Researcher: The target is a DUF6036 domain-containing protein from Rhodocyclales: MNTPMTDAILQLFSNLGEELARRQVPPGAVHAYIFGGCAVHLYAQSRASTDVDAEFAYPQPLKSELMLILADLPPVDYDDPEEGPSQLAYDPTFNPTLGPLHMDYQDHAVPLEGIRESPVVVMLPSIEDIALSKLGRLGDVDLEDILTLLALPEASWERFEQLALEAAKYYVGPDLTPNLAHVRRKFDERRPS

The starting minibinder is: MRRRYKVRGVLRKNGEKIDFDEIVDLEVDDDDDDEDVVAEVDLEFGDEFADENSTLIIRFKKL

All structures and binding effects discussed here are computed predictions rather than measurements.

The first mutant is p.Val38Ile + p.Asn53Asp. Val38, in the binder's helix, touches target Thr97, and loop residue Asn53 meets target Pro59. How does it fare?

Modeller: It ranks about level with the starting design, which remains the current lead. The larger Ile38 reaches target Leu98 as well as Thr97, while Asp53 only grazes Pro59. The gain and loss may cancel.

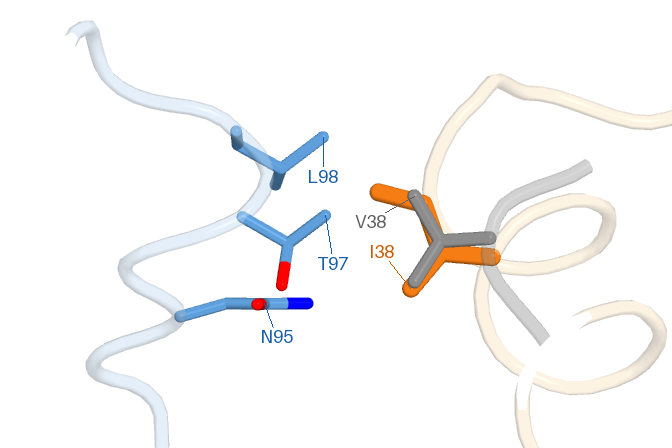
Binder p.Val38Ile is shown with the old side chain gray, the new one orange, and target Asn95, Thr97 and Leu98 blue. The close-ups each come from a single predicted structure, whose polar contacts are dashed; some don't hold up in repeat predictions, and the text doesn't count them.

Researcher: What about p.Arg8Met + p.Arg59Met? These arginines, on the binder's first and third strands, both lie against target Met103 and Tyr170, and Arg59 also meets target Leu101.

Modeller: This mutant underperforms in silico, with no reliable placement on the target. Methionine keeps a long, flexible chain but removes the charge; without dependable contacts, the cause is unclear.

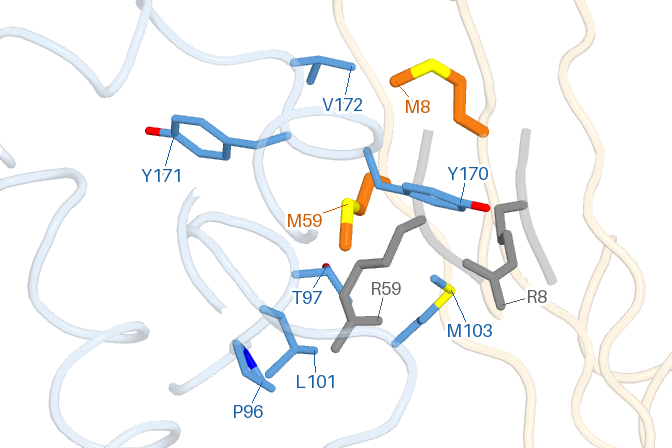
Binder p.Arg8Met + p.Arg59Met is shown near target Leu101, Met103 and Tyr170.

Researcher: And p.Arg8Tyr + p.Arg59Pro, replacing the same arginines over target Met103 and Tyr170?

Modeller: It ranks lower, and its binding arrangement is also uncertain. Proline lacks a backbone NH and could distort the third strand, though its effect isn't separated from tyrosine's.

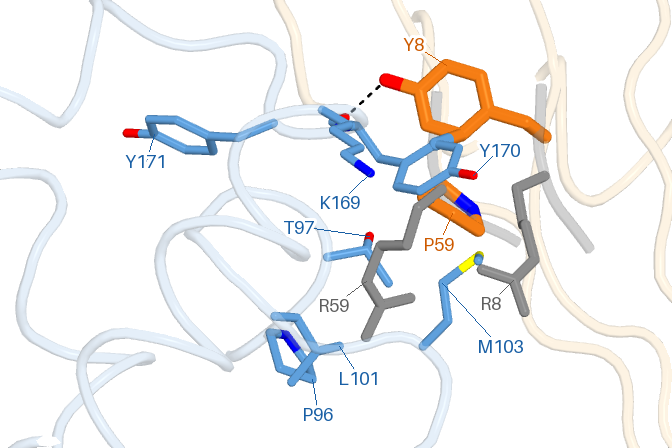
Binder p.Arg8Tyr + p.Arg59Pro appears beside target Leu101, Met103 and Tyr170.

Researcher: How about p.Arg8Leu + p.Arg59Leu + p.Phe60Met? That changes both arginines and a third-strand phenylalanine resting on target Val172.

Modeller: It is predicted to strengthen binding greatly and becomes the current lead. Leu8 keeps target Met103 and Tyr170, while Leu59 meets target Thr97, Leu101 and Met103. Met60 still touches target Val172, and its backbone now hydrogen-bonds to that of target Tyr170, Tyr171 and Val172.

Compact leucines may fit this largely nonpolar patch and let the strand settle against the target backbone. Since the methionine pair ranks lower, shape probably matters alongside hydrophobicity. No single mutation can take the credit.

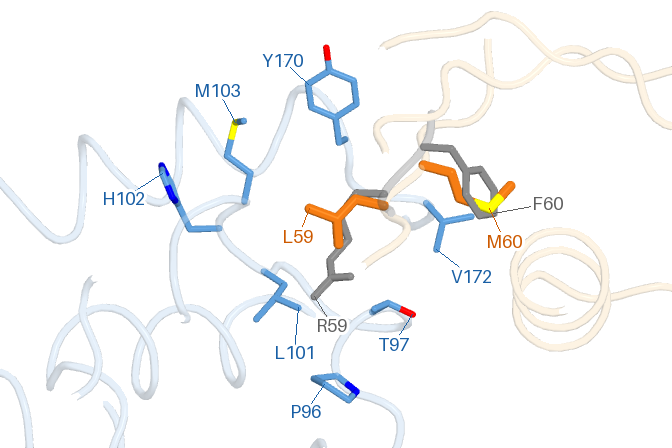
Binder p.Arg59Leu + p.Phe60Met is shown with target Thr97, Leu101, Met103, Tyr170 and Val172.

Researcher: On the binder's third strand, Ile57 contacts target Tyr105 and Gln106. What does p.Ile57Leu do?

Modeller: It outperforms the current lead in silico and is carried forward. Leu57 keeps target Tyr105 and trades Gln106 for Met103. Moving the side chain's branch farther from the backbone may improve its fit without adding bulk.

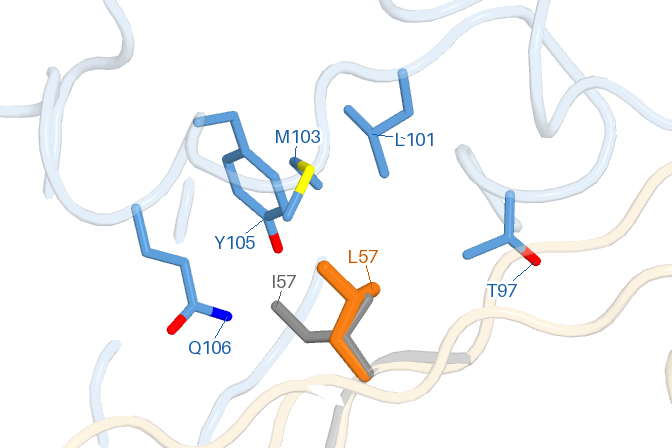
Binder p.Ile57Leu appears among target Met103, Tyr105 and Gln106.

Researcher: Consider p.Val7Lys + p.Leu8Phe + p.Leu56Phe + p.Leu57Gly, all in strands. Val7 and Leu56 skim target Tyr170 and Gln60, respectively. Leu8 contacts target Met103 and Tyr170, and Leu57 target Met103 and Tyr105.

Modeller: That is expected to be a far weaker binder, and no trustworthy bound structure emerges. Glycine removes a contacting side chain and tends to destabilize strands, while lysine and the bulky rings might disturb the fold. Any of these could contribute.

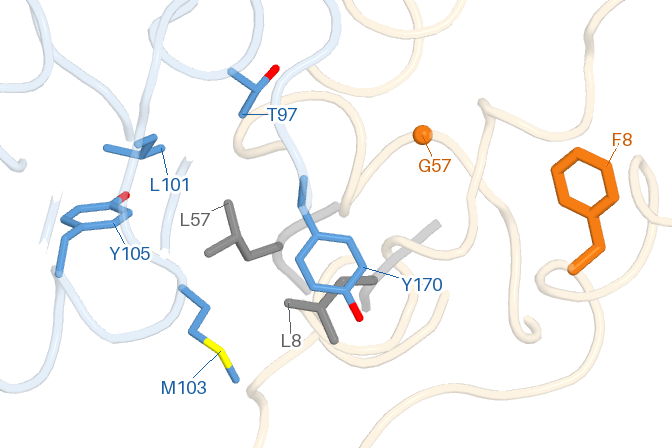
Binder p.Leu8Phe + p.Leu57Gly is overlaid on the earlier design's pose near target Met103, Tyr105 and Tyr170.

Researcher: What about p.Leu8Tyr alone, where leucine lies against target Met103 and Tyr170?

Modeller: The ranking hardly moves, so Leu8 stays. Tyr8 touches the same target residues, suggesting there is room for a ring but no clear benefit. It also makes proline the likelier problem in p.Arg8Tyr + p.Arg59Pro.

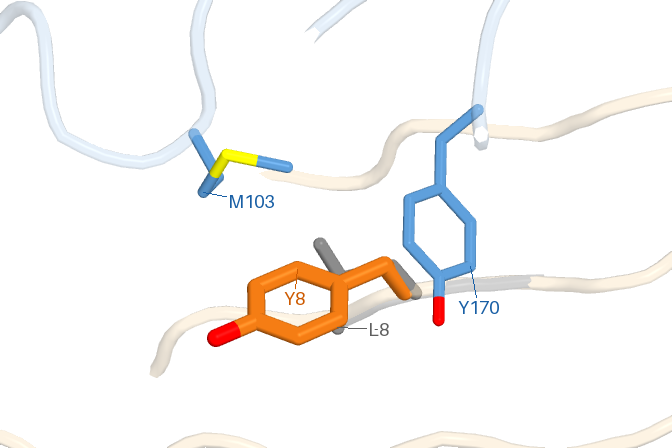
Binder p.Leu8Tyr is shown beside target Met103 and Tyr170.

Researcher: In p.Asp33Gly + p.Glu44Ile, neither the loop aspartate nor the helix glutamate has a consistent target contact. What happens?

Modeller: The mutant ranks higher and becomes the current lead. Neither new residue engages the target, and binder Leu57 loses its contact with target Met103, so the contacts don't explain the gain. An effect on the binder's own shape or charge is possible.

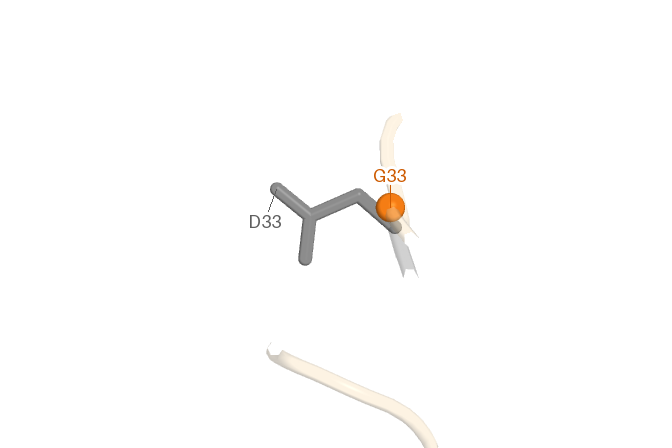
Binder p.Asp33Gly is shown with no target residue close enough to draw.

Researcher: And p.Arg2Ile? This first-strand arginine has no lasting contact with the target.

Modeller: Predicted binding is essentially unchanged, and Arg2 stays. Isoleucine finds no steady partner either, consistent with a position outside the interface.

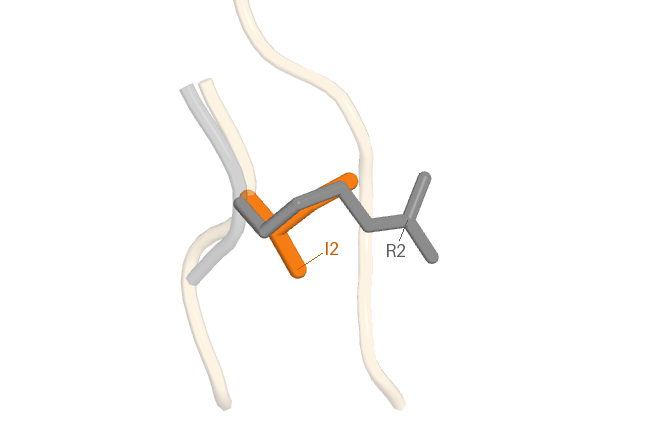
Binder p.Arg2Ile appears without any nearby target residue.

Researcher: Take p.Lys6Ala + p.Asp34His + p.Phe49Tyr. First-strand Lys6 rests on target Tyr170; in the helix, Asp34 meets target Val172 and Phe49 brushes target Gln60.

Modeller: This combination is predicted to weaken binding. Ala6 and His34 keep those partners, but Tyr49 has no steady contact. Binder Asp21 and Val38 lose their packing against target Tyr170 and Val172, respectively, and binder Met60 loses its backbone hydrogen bond to Tyr170. A looser hold on that target loop may be responsible.

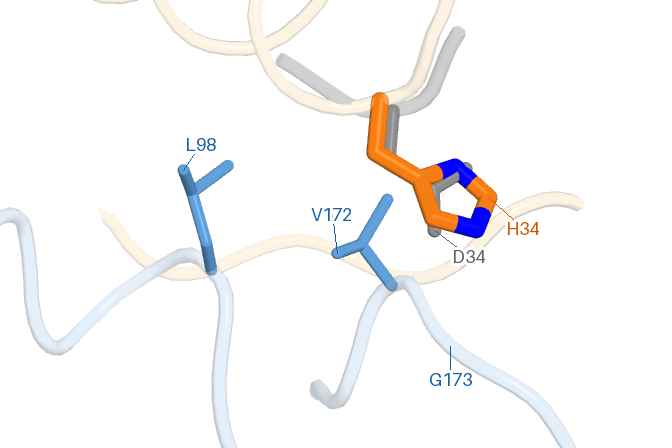
Binder p.Asp34His is shown near target Leu98, Val172 and Gly173.

Researcher: What of p.Lys17Arg + p.Phe49Ser + p.Thr55Val + p.Met60Leu? Second-strand Lys17 forms salt bridges with target Asp104 and Asp107, Phe49 grazes target Gln60, and third-strand Thr55 meets target Ala57 and Tyr58. Met60 bonds to the target backbone from Tyr170 to Val172.

Modeller: It underperforms by a wide margin in silico. Arg17 keeps the salt bridges, but Val55 only skims target Tyr58, and neither Ser49 nor Leu60 holds a steady contact. Losing the backbone pairing at binder position 60 plausibly matters, despite a new salt bridge between binder Asp42 and target Lys63. Which mutation causes that loss is unresolved.

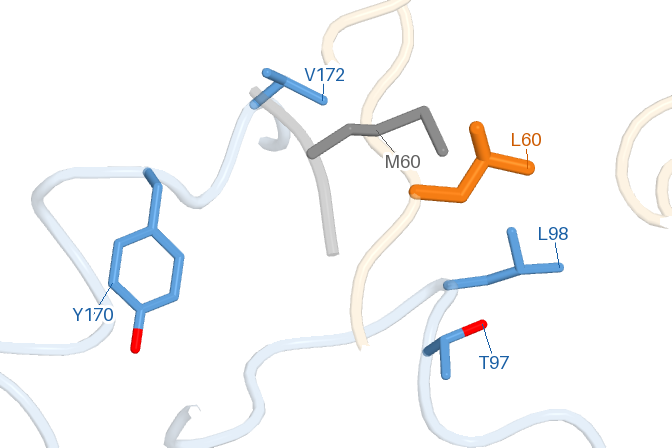
Binder p.Met60Leu appears with target Thr97, Leu98, Tyr170 and Val172.

Researcher: Next is p.Asp19Tyr + p.Asp21Glu + p.Asp34Asn + p.Glu52Asp. On the second strand, Asp19 has no regular partner, while Asp21 touches and hydrogen-bonds to target Tyr170. Asp34 meets target Val172, and loop residue Glu52 brushes target Gln60 and Pro61.

Modeller: Expected to be a stronger binder, this becomes the current lead. Tyr19 lies against target Met103 and hydrogen-bonds to target Asp104. Asn34 adds a hydrogen bond to the backbone of target Val172, although binder Val38 loses contact with that residue. Glu21 and Asp52 keep their predecessors' contacts.

Tyrosine and asparagine can donate hydrogen bonds where a charged aspartate side chain cannot. That may explain the gain, though neither mutation is isolated.

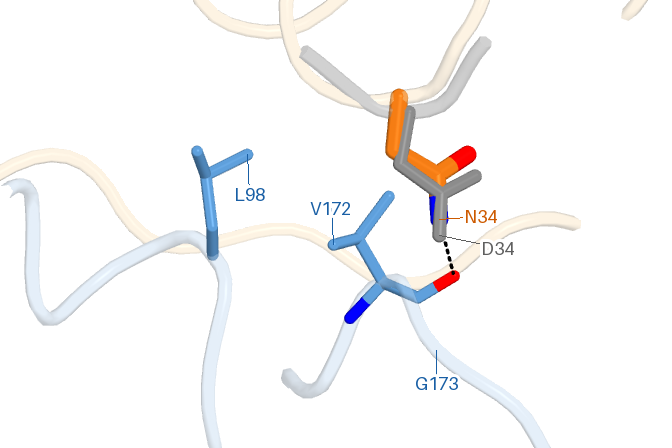
Binder p.Asp34Asn is shown near target Leu98, Val172 and Gly173.

Researcher: Binder loop residue Ala50 lightly touches target Gln60 and Pro61. How does p.Ala50Leu compare?

Modeller: It ranks about the same and isn't kept. Leu50 settles against target Gln60, and binder Asp52 against Pro61. However, binder Asn34 and Ser54 lose hydrogen bonds to target Val172 and Gln60, respectively, perhaps offsetting the added packing.

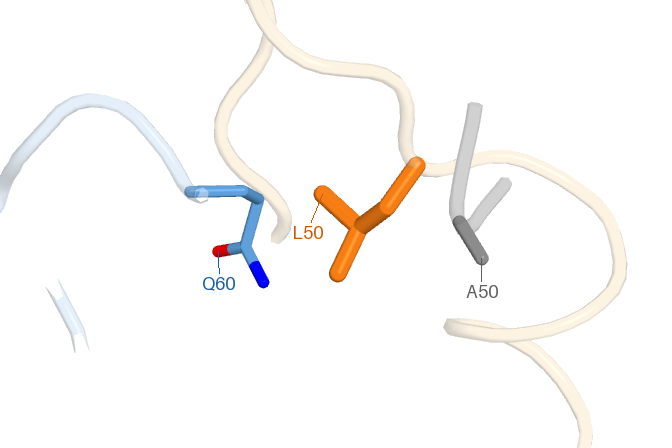
Binder p.Ala50Leu appears beside target Gln60, with the old binder overlaid on the new pose.

Researcher: And p.Val7Ser + p.Asp51Thr? First-strand Val7 now has no consistent target contact, and loop residue Asp51 grazes target Pro61.

Modeller: This mutant ranks far lower and cannot be placed reliably on the target. Valine favors strands and may support the binder's core, so a small polar serine could undermine the fold, but that is an inference.

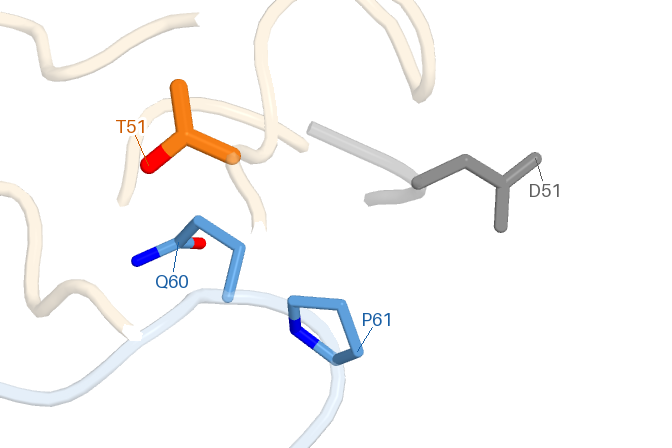
Binder p.Asp51Thr is overlaid on the earlier design's pose near target Gln60 and Pro61.

Researcher: What about p.Glu40Ala + p.Val41Ile + p.Glu48Lys, at helix positions without steady target partners?

Modeller: There is little predicted difference, so the current lead stands. The replacements also lack steady contacts, which may be why these changes in size and charge are tolerated.

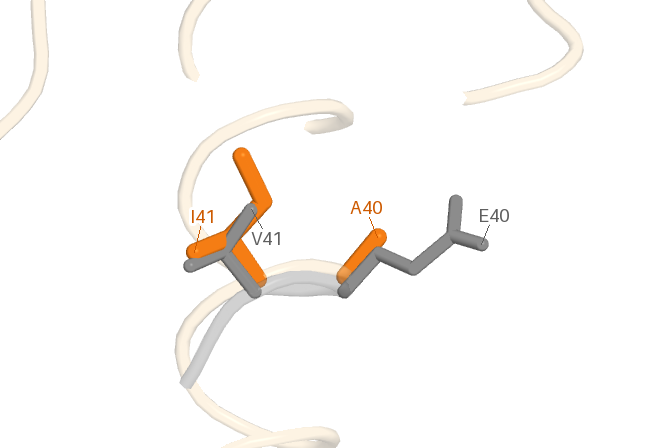
Binder p.Glu40Ala + p.Val41Ile is shown with no target residue in drawing range.

Researcher: Consider p.Asp52Leu + p.Ile58Leu + p.Lys61Trp. Asp52 skims target Gln60 and Pro61. On the third strand, Ile58 brushes target Thr97, and Lys61 lies against target Lys169 and Tyr170.

Modeller: Binding is predicted to weaken sharply. The replacements keep similar contacts, but binder Glu21 loses its packing against target Tyr170, binder Met60 its backbone bond to that tyrosine, and binder Leu56 its packing against target Gln60. The altered shapes, including bulky tryptophan, might shift the strand.

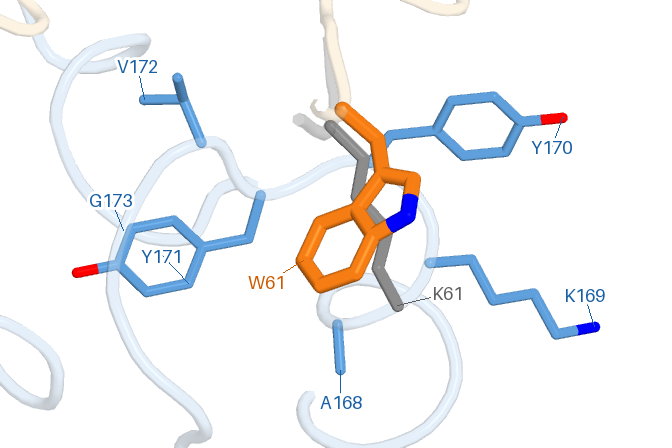
Binder p.Lys61Trp appears beside target Lys169, Tyr170 and Val172.

Researcher: How does p.Leu43Lys + p.Phe49Tyr + p.Ala50Leu do? Helix residue Leu43 has no regular target partner, Phe49 grazes target Gln60, and Ala50 grazes target Gln60 and Pro61.

Modeller: It roughly ties with the current lead and isn't adopted. Lys43 and Tyr49 make no steady contacts. Leu50 again meets target Gln60 while the hydrogen bonds from binder Asn34 and Ser54 disappear, suggesting the same trade as with p.Ala50Leu alone.

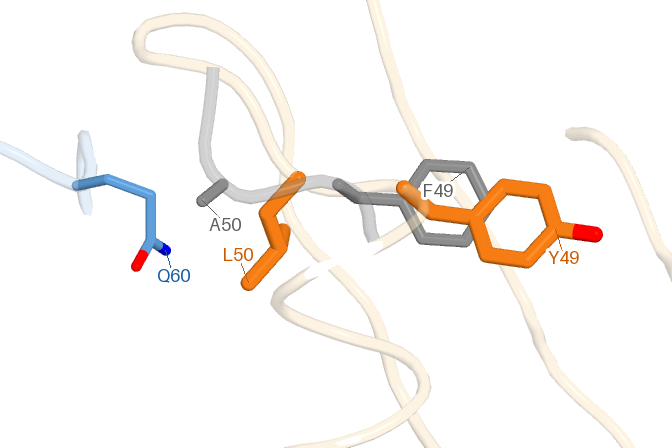
Binder p.Phe49Tyr + p.Ala50Leu appears near target Gln60, with the old binder overlaid on the new pose.

Researcher: And p.Glu40Ala + p.Asp51Thr? Glu40 lacks a steady target contact, while Asp51 just reaches target Pro61.

Modeller: The ranking is much the same, so neither is kept. Ala40 has no regular partner, and Thr51 still only brushes target Pro61. This tolerance points to p.Val7Ser as the likelier cause of the drop with p.Val7Ser + p.Asp51Thr.

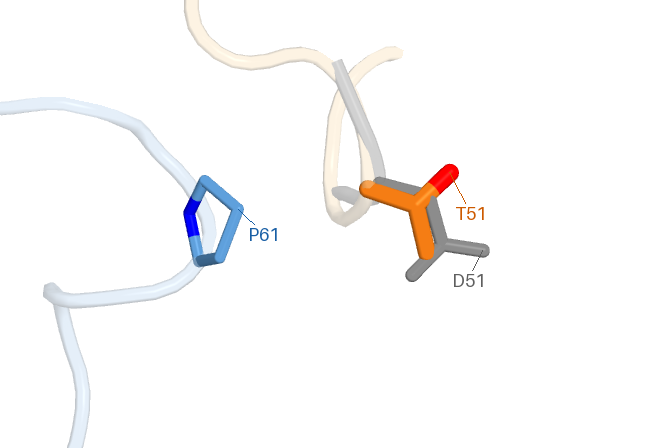
Binder p.Asp51Thr is shown beside target Pro61.

Researcher: Which design ranks highest overall?

Modeller: The current lead, carrying p.Arg8Leu + p.Asp19Tyr + p.Asp21Glu + p.Asp33Gly + p.Asp34Asn + p.Glu44Ile + p.Glu52Asp + p.Ile57Leu + p.Arg59Leu + p.Phe60Met. It far outperforms the starting design in silico, and its interface is predicted with confidence.

Its sequence is: MRRRYKVLGVLRKNGEKIYFEEIVDLEVDDDDGNEDVVAEVDLIFGDEFADDNSTLLILMKKL

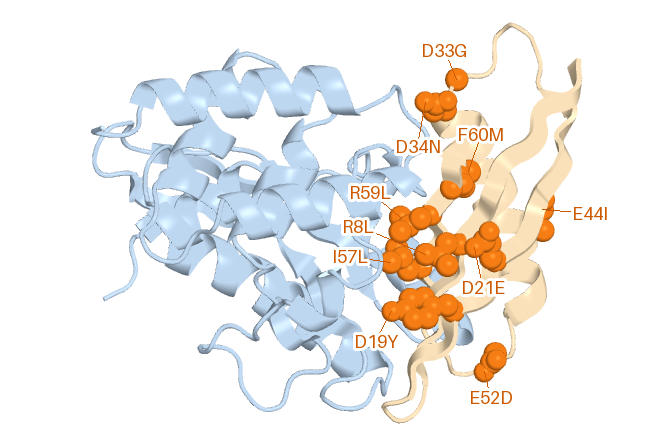
The whole final complex shows the target in pale blue and the binder in pale orange, with side chains that differ from the start as orange spheres.

Researcher: What does this target want from a binder?

Modeller: The predictions favor nonpolar packing around target Met103, supplied by leucines at binder positions 8, 57 and 59, with tyrosine tolerated at 8. They also favor backbone pairing with target Tyr170 through Val172, seen with methionine at binder position 60. Binder Lys6, Glu21 and Lys61 surround target Tyr170, while binder Tyr19 and Asn34 offer hydrogen-bond donors to target Asp104 and Val172. Positively charged binder Arg12 and Lys17 complement the acidic patch at target Asp104 and Asp107, although the need for those charges is untested.

The predictions argue against paired methionines at binder positions 8 and 59. Combinations that put proline or glycine in the third strand, a polar residue at 7, leucine at 60 or tryptophan at 61 also rank lower, though none of those mutations is assessed alone. Extra packing at the rim brings no predicted advantage when hydrogen bonds are lost in exchange.